Interviewer: The target is a Knr4/Smi1-like domain-containing protein from Bacillales.

Target sequence: MNYNEFLKIVNEARDKRPIWLELESEPKAKDYQIEKAEKVLSLTLPDEYKSFVKDFGGGYFAFTTLFSVSPGDWNIVSLNKELGFMKTHSFLAVSDVGTGDFFGFSIERGVCGSRIMFYDHETNKVEETNYENLFDYLIEVGLNQSV

Starting minibinder sequence: LLGLSPGGRGRYKRIDKKQSKAELEAYLDEAEPMLEELMKRLKESTDPKEKAEIREEIRDLHAFAQFLSWKVAKY

Predicted structure:
Amino acid sequence: MNYNEFLKIVNEARDKRPIWLELESEPKAKDYQIEKAEKVLSLTLPDEYKSFVKDFGGGYFAFTTLFSVSPGDWNIVSLNKELGFMKTHSFLAVSDVGTGDFFGFSIERGVCGSRIMFYDHETNKVEETNYENLFDYLIEVGLNQSV
Amino acid sequence: LLGLSPGGRGRYKRIDKKQSKAELEAYLDEAEPMLEELMKRLKESTDPKEKAEIREEIRDLHAFAQFLSWKVAKY
Repeated sequence: MNYNEFLKIVNEARDKRPIWLELESEPKAKDYQIEKAEKVLSLTLPDEYKSFVKDFGGGYFAFTTLFSVSPGDWNIVSLNKELGFMKTHSFLAVSDVGTGDFFGFSIERGVCGSRIMFYDHETNKVEETNYENLFDYLIEVGLNQSV
Repeated sequence: LLGLSPGGRGRYKRIDKKQSKAELEAYLDEAEPMLEELMKRLKESTDPKEKAEIREEIRDLHAFAQFLSWKVAKY
């Protein structure tokens, strides 16, 4: 889905069940923070991710936890360096399920794809999901029963 | 939420028993008033140590709710 469709659905969910969207999120990303993250990672991040973090910051988002470009415990650069998936699986983690599993993006020639991929810690493999972009993931997994 | 242990990253026990979509949704419905109470306590607290403890409880509850939501999405 596109960003305007995503915002409509988020606003409707906020009107019905606001509490899960009122958690303490990360600060809204600045352009220079996104540019620094891309430079340090040597990657192009998906446009959907960049649009999201500029308006929502990262961290808590309804029933998800997203990595941010802000300094701190949820920083996408430091977490991916620690996890090592960029080297071992051509995968940039963006959302922590909390089970040892992650959602993220495939990397091809320094460019993140928009499709959400899934790292399964039990199989140690990255698999495709039906989420064509981050917004589909955030609606389906993040908001899927509140509405 | 009987028998379930909240926890941090990688600490949650997987739900091994099959639950219906409706049962998982009921667990999420039970978590909502728990979060409302924690957020109220966080807002009202003036003690940094108490706030830190409440934030940990919120993190644990959110991690459980996040896991349940992912299970529901797979239905």

Designer: All structures and outcomes here are computed rather than measured, with each effect drawn from a comparison of predicted interfaces.

Interviewer: What does Leu28Met do in the binder's second helix?

Designer: The calculation is indifferent, so the starting design remains the incumbent, the best so far. Like leucine, methionine rests against target Phe63, and its longer chain also reaches target Asn144. Binder His62 meanwhile loses touch with target Leu23.

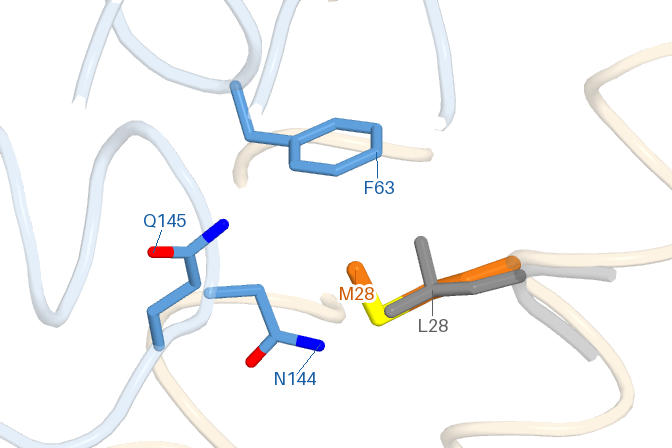
Leu28Met beside target Phe63, Asn144 and Gln145, with the old side chain gray, the new one orange and target residues blue. Here and below, any dashes link polar atoms that lie close in one sampled model; the text goes by what most predictions agree on, which may be fewer bonds.

Interviewer: How about Arg14Ser, Leu28Val, Glu32Asn and Leu35Phe together?

Designer: They are neither favored nor disfavored, and the incumbent stays. Binder position 14 has no lasting contact either way, while Val28 keeps target Phe63 and adds Trp20. Asn32 trades glutamate's salt bridge with target Arg17 for a hydrogen bond to Trp20. Phe35 lies against the target's Trp20 and Leu23 but gives up Ile19. Gains and losses may cancel.

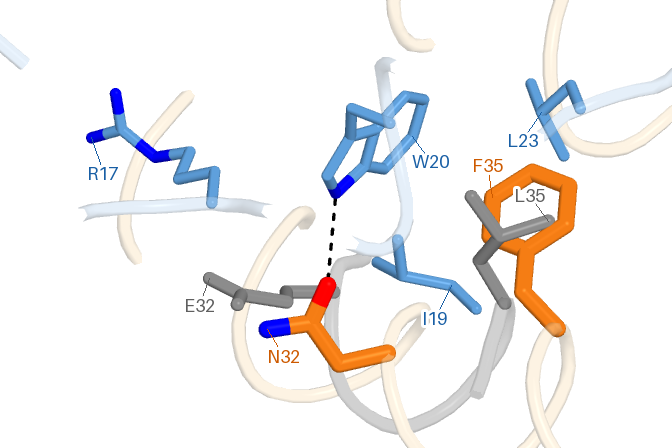
Leu35Phe and Glu32Asn with target Arg17, Ile19, Trp20 and Leu23.

Interviewer: And Ala31Met, in the same helix?

Designer: The calculation sees little difference, so it is not kept. Alanine already touches target Trp20, and methionine finds no further partner. There seems to be room for a longer side chain, but no reward.

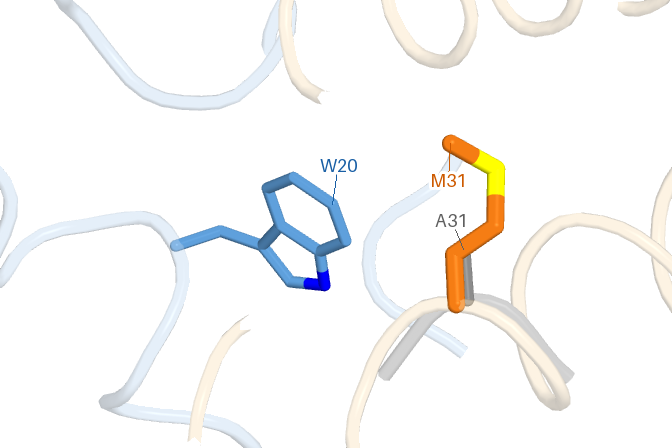
Ala31Met next to target Trp20.

Interviewer: What happens with Ala65Gly, in the third helix?

Designer: It comes out level, leaving the incumbent in place. Alanine's methyl group sits against target Trp20 and Phe63, whereas glycine only grazes Phe63. The binder shifts, and its Leu28 and Glu32 pick up contacts with target Trp20, which may compensate.

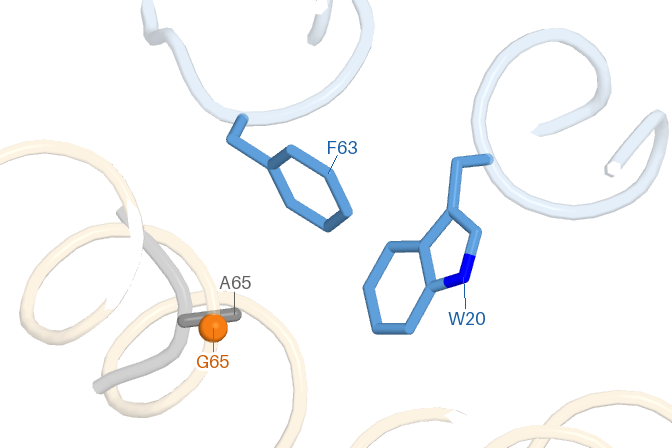
Ala65Gly with target Trp20 and Phe63.

Interviewer: What about Leu35Ala?

Designer: It is favored by the calculation and becomes the incumbent. Leucine touches the target's Ile19, Trp20 and Leu23, and alanine retains only Trp20. However, binder Leu42 now meets target Glu24, and binder Ile58 meets target Leu23 and Tyr60. My inference is that less bulk here lets neighboring parts of the helices settle against the target.

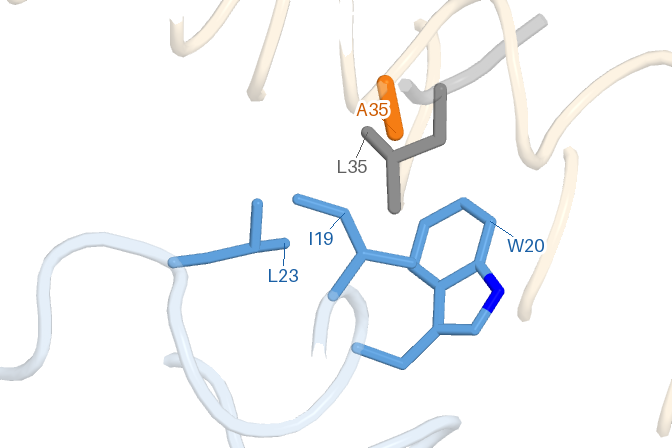
Leu35Ala with target Ile19, Trp20 and Leu23.

Interviewer: With Ala35 in place, how do Met39Leu, Arg55Met, His62Val and Phe67Lys fare?

Designer: The calculation strongly disfavors them, and they are dropped. No reliable binding arrangement is predicted. In the incumbent, Met39 covers target Ile19 and Leu23, Arg55 forms a salt bridge with target Glu24, and Phe67 touches target Thr99. His62 hydrogen-bonds to the backbone of target Ala62 and Thr64. Methionine cannot make that salt bridge, nor valine's side chain those hydrogen bonds, but the blame cannot be assigned to one mutation.

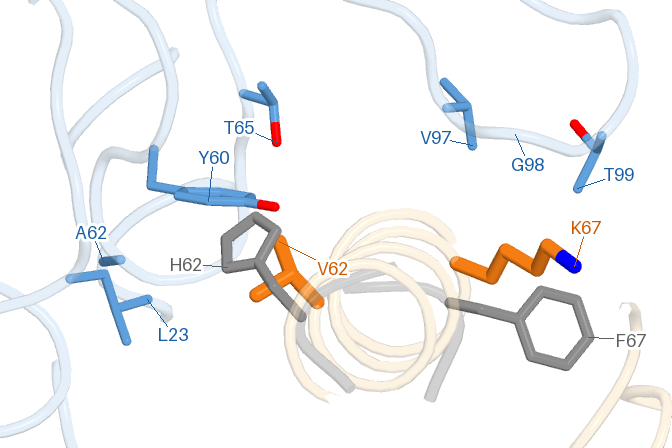
His62Val and Phe67Lys with target residues including Leu23, Tyr60, Ala62 and Thr99.

Interviewer: What does Gln66Asn do alone?

Designer: It is disfavored, so the incumbent keeps glutamine. Binder Gln66 lies along the target's Phe63, Thr64 and Val97, hydrogen-bonding to Thr65 and the backbone of Asp96 and Val97. Asparagine retains the bonds to Asp96 and Val97 but loses Thr64 and Thr65. Being one carbon shorter, it probably fills this site less well in this design.

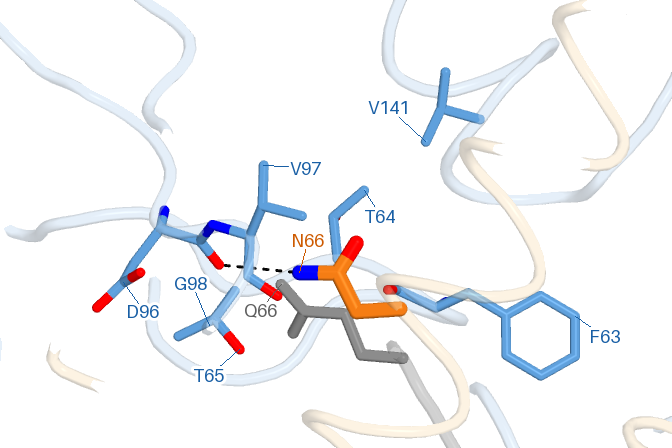
Gln66Asn with target Phe63, Thr64, Thr65, Asp96 and Val97.

Interviewer: Suppose we combine Ala35Met, Leu42Arg, Arg59Gln and Ser69Lys.

Designer: That design is disfavored by the calculation and set aside. Met35 regains target Ile19 and Leu23, Arg42 forms a salt bridge with target Glu24, and Lys69 adds target Gln145. But Gln59 loses arginine's salt bridge with target Asp73 and its backbone hydrogen bond to target Tyr60. Binder Ile58 also leaves target Leu23, which fits the idea of crowding at position 35 without proving it.

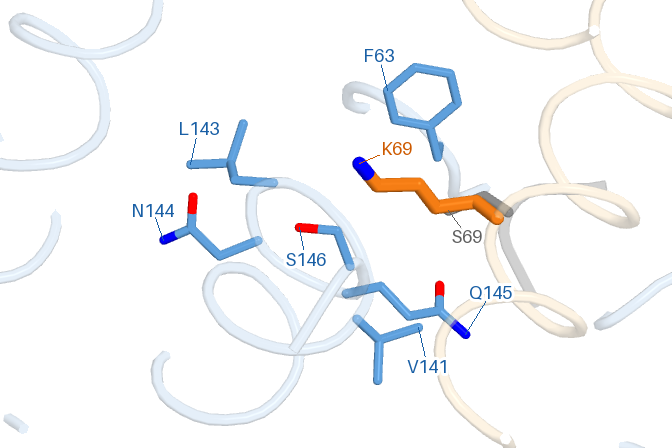
Ser69Lys with target Phe63, Val141, Asn144 and Gln145.

Interviewer: How about Leu28Ile, Ala31Ile, Glu32Trp and Gln66His?

Designer: These are heavily disfavored, and the incumbent stands. The isoleucines preserve the contacts with target Phe63 and Trp20, and Trp32 spreads onto both. His66 exchanges glutamine's hydrogen bonds for one to target Tyr137. The binder moves, gaining salt bridges from its Arg14 to target Asp101 and Asp120, while its Leu42 and Ile58 come away from the target. The added bulk may displace the helices.

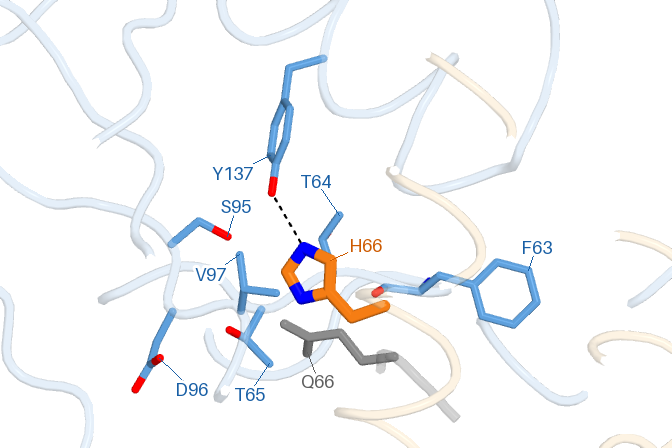
Gln66His with target residues including Phe63, Thr64, Val97 and Tyr137.

Interviewer: And Glu32Lys, Ala35Arg, Leu42Tyr and Ala65Val?

Designer: The calculation strongly disfavors this set, so none is carried forward. The binder has no dependable predicted placement. Both original alanines sit against target Trp20, Leu42 touches target Glu24, and Glu32 lies by target Arg17. Crowding the tryptophan and bringing positive charge near the arginine are plausible causes, though neither is isolated.

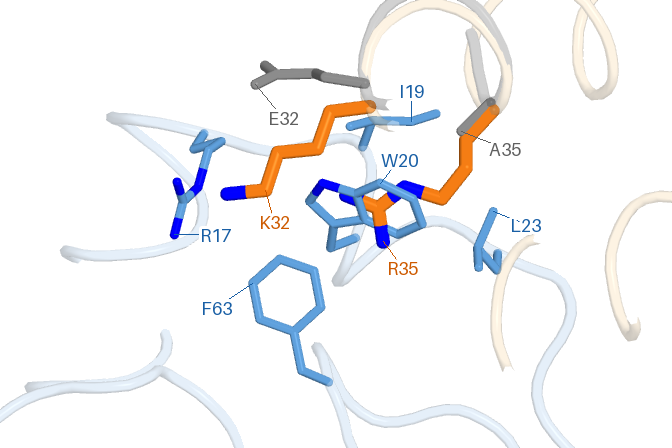
Ala35Arg and Glu32Lys, laid onto the earlier design's pose, with target Arg17, Ile19, Trp20, Leu23 and Phe63.

Interviewer: What about His62Asp by itself?

Designer: It is strongly disfavored, and histidine stays. This single change leaves the prediction without a credible complex. Binder His62 nestles among the target's Trp20, Leu23, Tyr60 and Thr64 and hydrogen-bonds to the backbone of Ala62 and Thr64. Aspartate lacks the ring, cannot normally donate a side-chain hydrogen bond, and would bring charge into largely nonpolar surroundings. I infer that this histidine is an anchor.

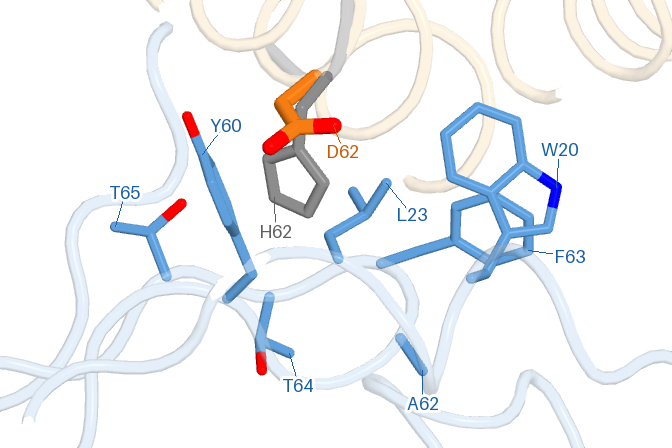
His62Asp, laid onto the earlier design's pose, with target Trp20, Leu23, Tyr60, Ala62 and Thr64.

Interviewer: Does Lys43Arg, in the second helix, matter?

Designer: The calculation has no preference, so lysine remains. Neither side chain makes a persistent contact with the target, and the positive charge is conserved.

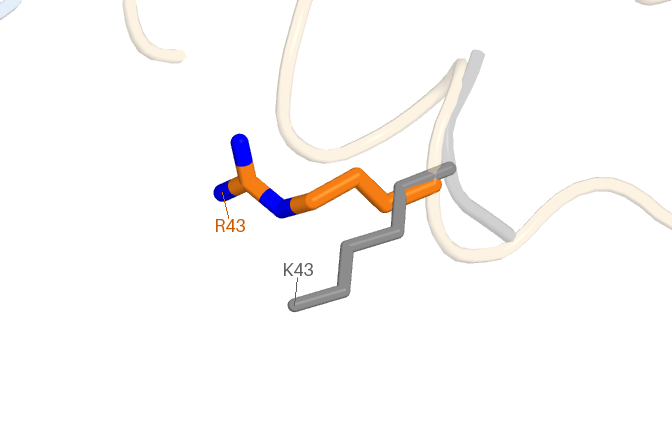
Lys43Arg, with no target residue close enough to be drawn.

Interviewer: What comes of Glu32Asp, Arg59Leu, Ala65Ser and Ser69Asp?

Designer: They are sharply disfavored and discarded. With no trustworthy pose, only the old contacts can guide us. Leu59 cannot reproduce the salt bridge to target Asp73, and Asp32 has less reach toward target Arg17 and Ile19. Ser65 and Asp69 add polarity where the originals touch target Phe63. Any of these could contribute.

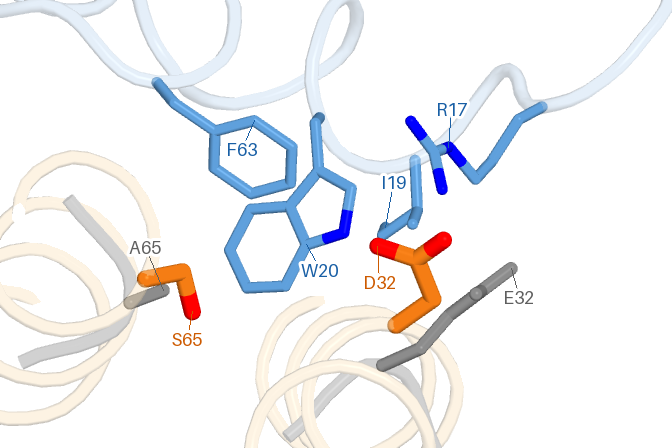
Glu32Asp and Ala65Ser, laid onto the earlier design's pose, with target Arg17, Ile19, Trp20 and Phe63.

Interviewer: Then what does Ala65Ser do alone?

Designer: It is neutral in the calculation, and the incumbent is unchanged. Serine fits against target Trp20 and Phe63 as alanine does, so it does not explain the previous result by itself. Glycine, alanine and serine are all tolerated, suggesting that a small residue suffices.

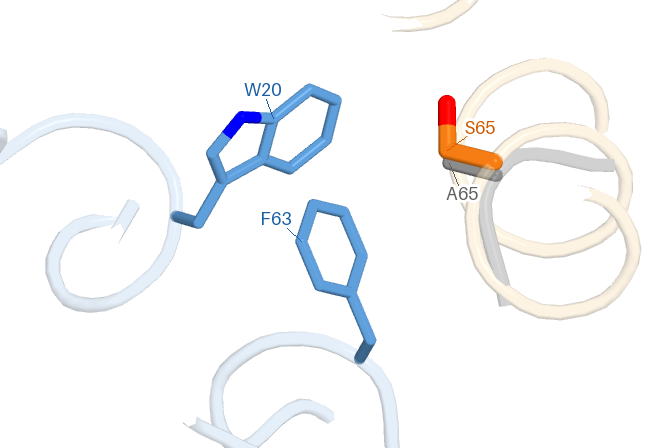
Ala65Ser with target Trp20 and Phe63.

Interviewer: How do Ala31Arg, Arg59Lys, His62Asp and Gln66Tyr fare?

Designer: The calculation strongly disfavors them, and the incumbent holds. No convincing complex emerges. Arg31 would put a long, charged chain by target Trp20, Lys59 would alter the pairing with target Asp73, and Tyr66 would put a large ring near target Thr64 and Val97. Since His62Asp alone has a similar effect, we learn little about the others.

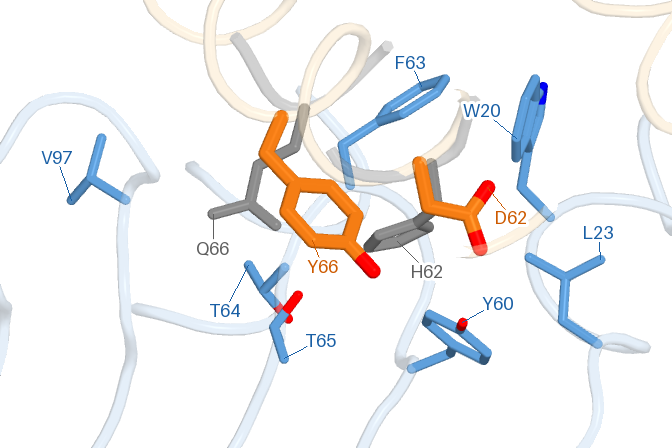
Gln66Tyr and His62Asp, laid onto the earlier design's pose, with target residues including Tyr60, Phe63, Thr64 and Val97.

Interviewer: And Gln66Met?

Designer: It is neither favored nor disfavored, so glutamine stays. Methionine makes none of glutamine's hydrogen bonds but still lies against target Phe63 and Thr64. Those bonds therefore seem replaceable. Given the result for asparagine alone, reach may matter more than polarity in this incumbent.

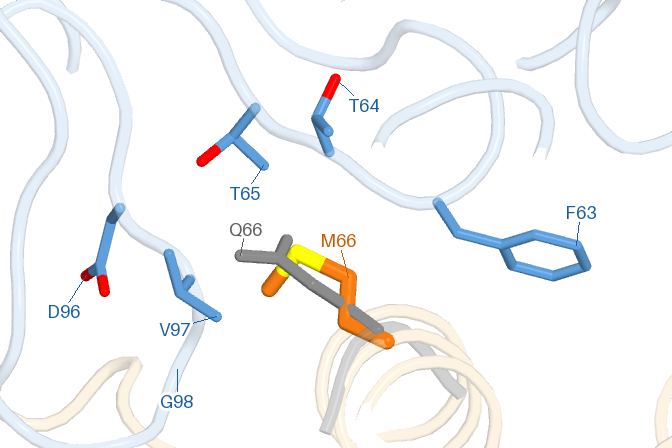
Gln66Met with target Phe63, Thr64, Thr65, Asp96 and Val97.

Interviewer: What about Tyr12Leu, Glu32Thr, Gln66Asn and Ala73Val?

Designer: This design is favored by the calculation and takes over as the incumbent. Binder position 12 has no stable target contact before or after. Thr32 leaves target Arg17 and Ile19 and hydrogen-bonds to Trp20. Asn66 keeps only target Phe63 and a hydrogen bond to the Asp96 backbone. Val73, in the third helix, rests on target Glu140 and Val141, whereas alanine merely brushes Asn144. Binder Leu61 also gains target Trp20, and binder Ser69 bonds to the target's Val141 backbone.

Since Gln66Asn alone is disfavored, its companions presumably offset its cost or change its surroundings. Valine's added packing is a candidate, but no mutation can take sole credit.

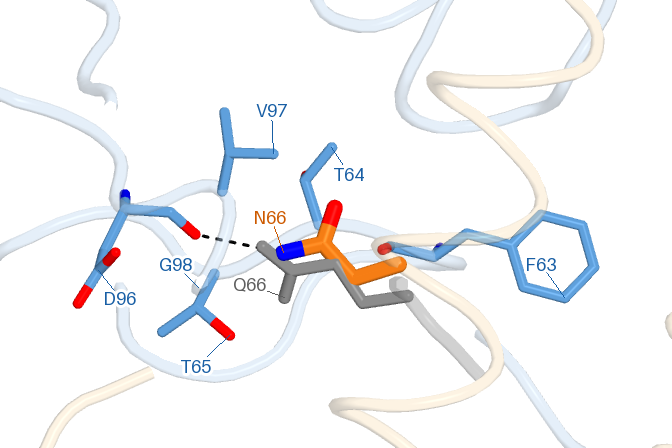
Gln66Asn with target Phe63, Thr64, Thr65, Asp96, Val97 and Gly98.

Interviewer: What does Lys43Arg do in this incumbent?

Designer: Again the calculation is indifferent, and it is not adopted. Both lysine and arginine still lack a lasting partner on the target.

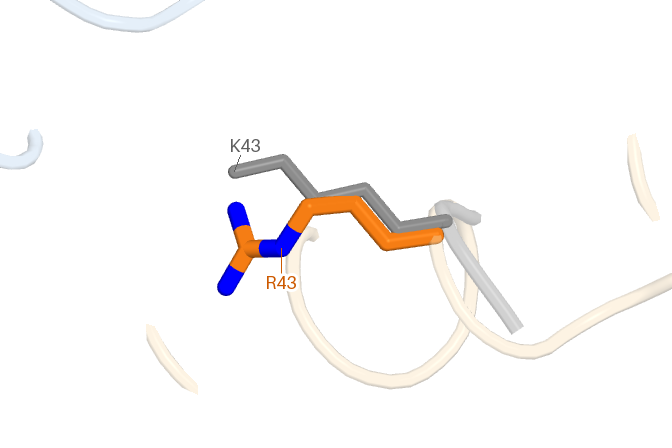
Lys43Arg, with no target residue near enough to be shown.

Interviewer: And Phe67Gln, in the third helix?

Designer: The calculation puts it on a par with the incumbent, which stays. Glutamine touches target Thr99 as phenylalanine does, and binder Val72 gains a contact with target Asn144. An aromatic ring appears unnecessary at this position.

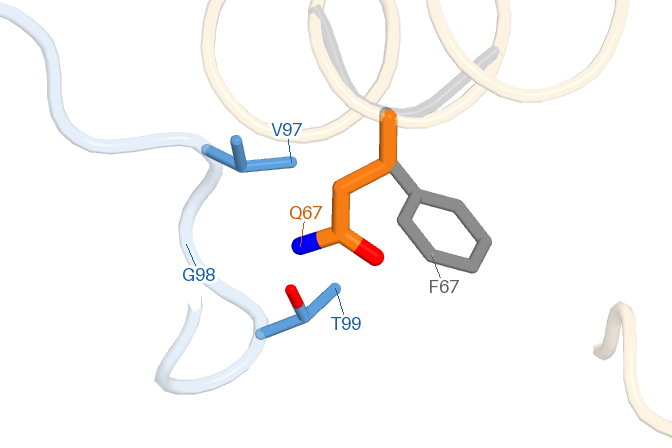
Phe67Gln with target Val97, Gly98 and Thr99.

Interviewer: Which design is best overall?

Designer: The one carrying Leu35Ala together with Tyr12Leu, Glu32Thr, Gln66Asn and Ala73Val. It is favored over the start and has a confidently predicted interface, though whether it really binds is unknown.

Its sequence is: LLGLSPGGRGRLKRIDKKQSKAELEAYLDEATPMAEELMKRLKESTDPKEKAEIREEIRDLHAFANFLSWKVVKY

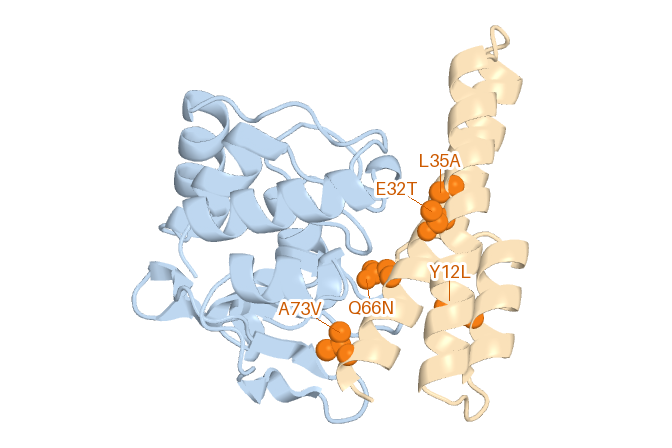
The whole final complex, with the target pale blue, the binder pale orange and side chains that differ from the start as orange spheres.

Interviewer: What does this target want from a binder?

Designer: The predictions favor two helices fitted closely around the target's Trp20 and Phe63. The clearest single-mutation evidence supports histidine at binder position 62, combining ring packing with hydrogen bonds to the target's backbone, and alanine over leucine at position 35. Small residues suit position 65, and nonpolar ones at 28 and 31 cover the same aromatic pair. At 66, glutamine or methionine does better than asparagine as a lone change, though asparagine is accepted alongside Leu12, Thr32 and Val73.

In the best model, binder Thr32 hydrogen-bonds to target Trp20, Met39 covers target Ile19 and Leu23, and Arg55 pairs with target Glu24. Binder Trp70 lies against the target's Val97, Phe103, Phe118 and Val141, with binder Ser69 and Val73 extending the interface nearby. These roles rest on modelled contacts and are not tested singly, while binder positions 43 and 67 tolerate the single changes tried.

The predictions argue against aspartate at binder position 62. Less certainly, because the evidence comes from combinations, they also discourage adding several bulky or charged residues around target Trp20, and replacing the binder's Arg55 or Arg59 with uncharged side chains.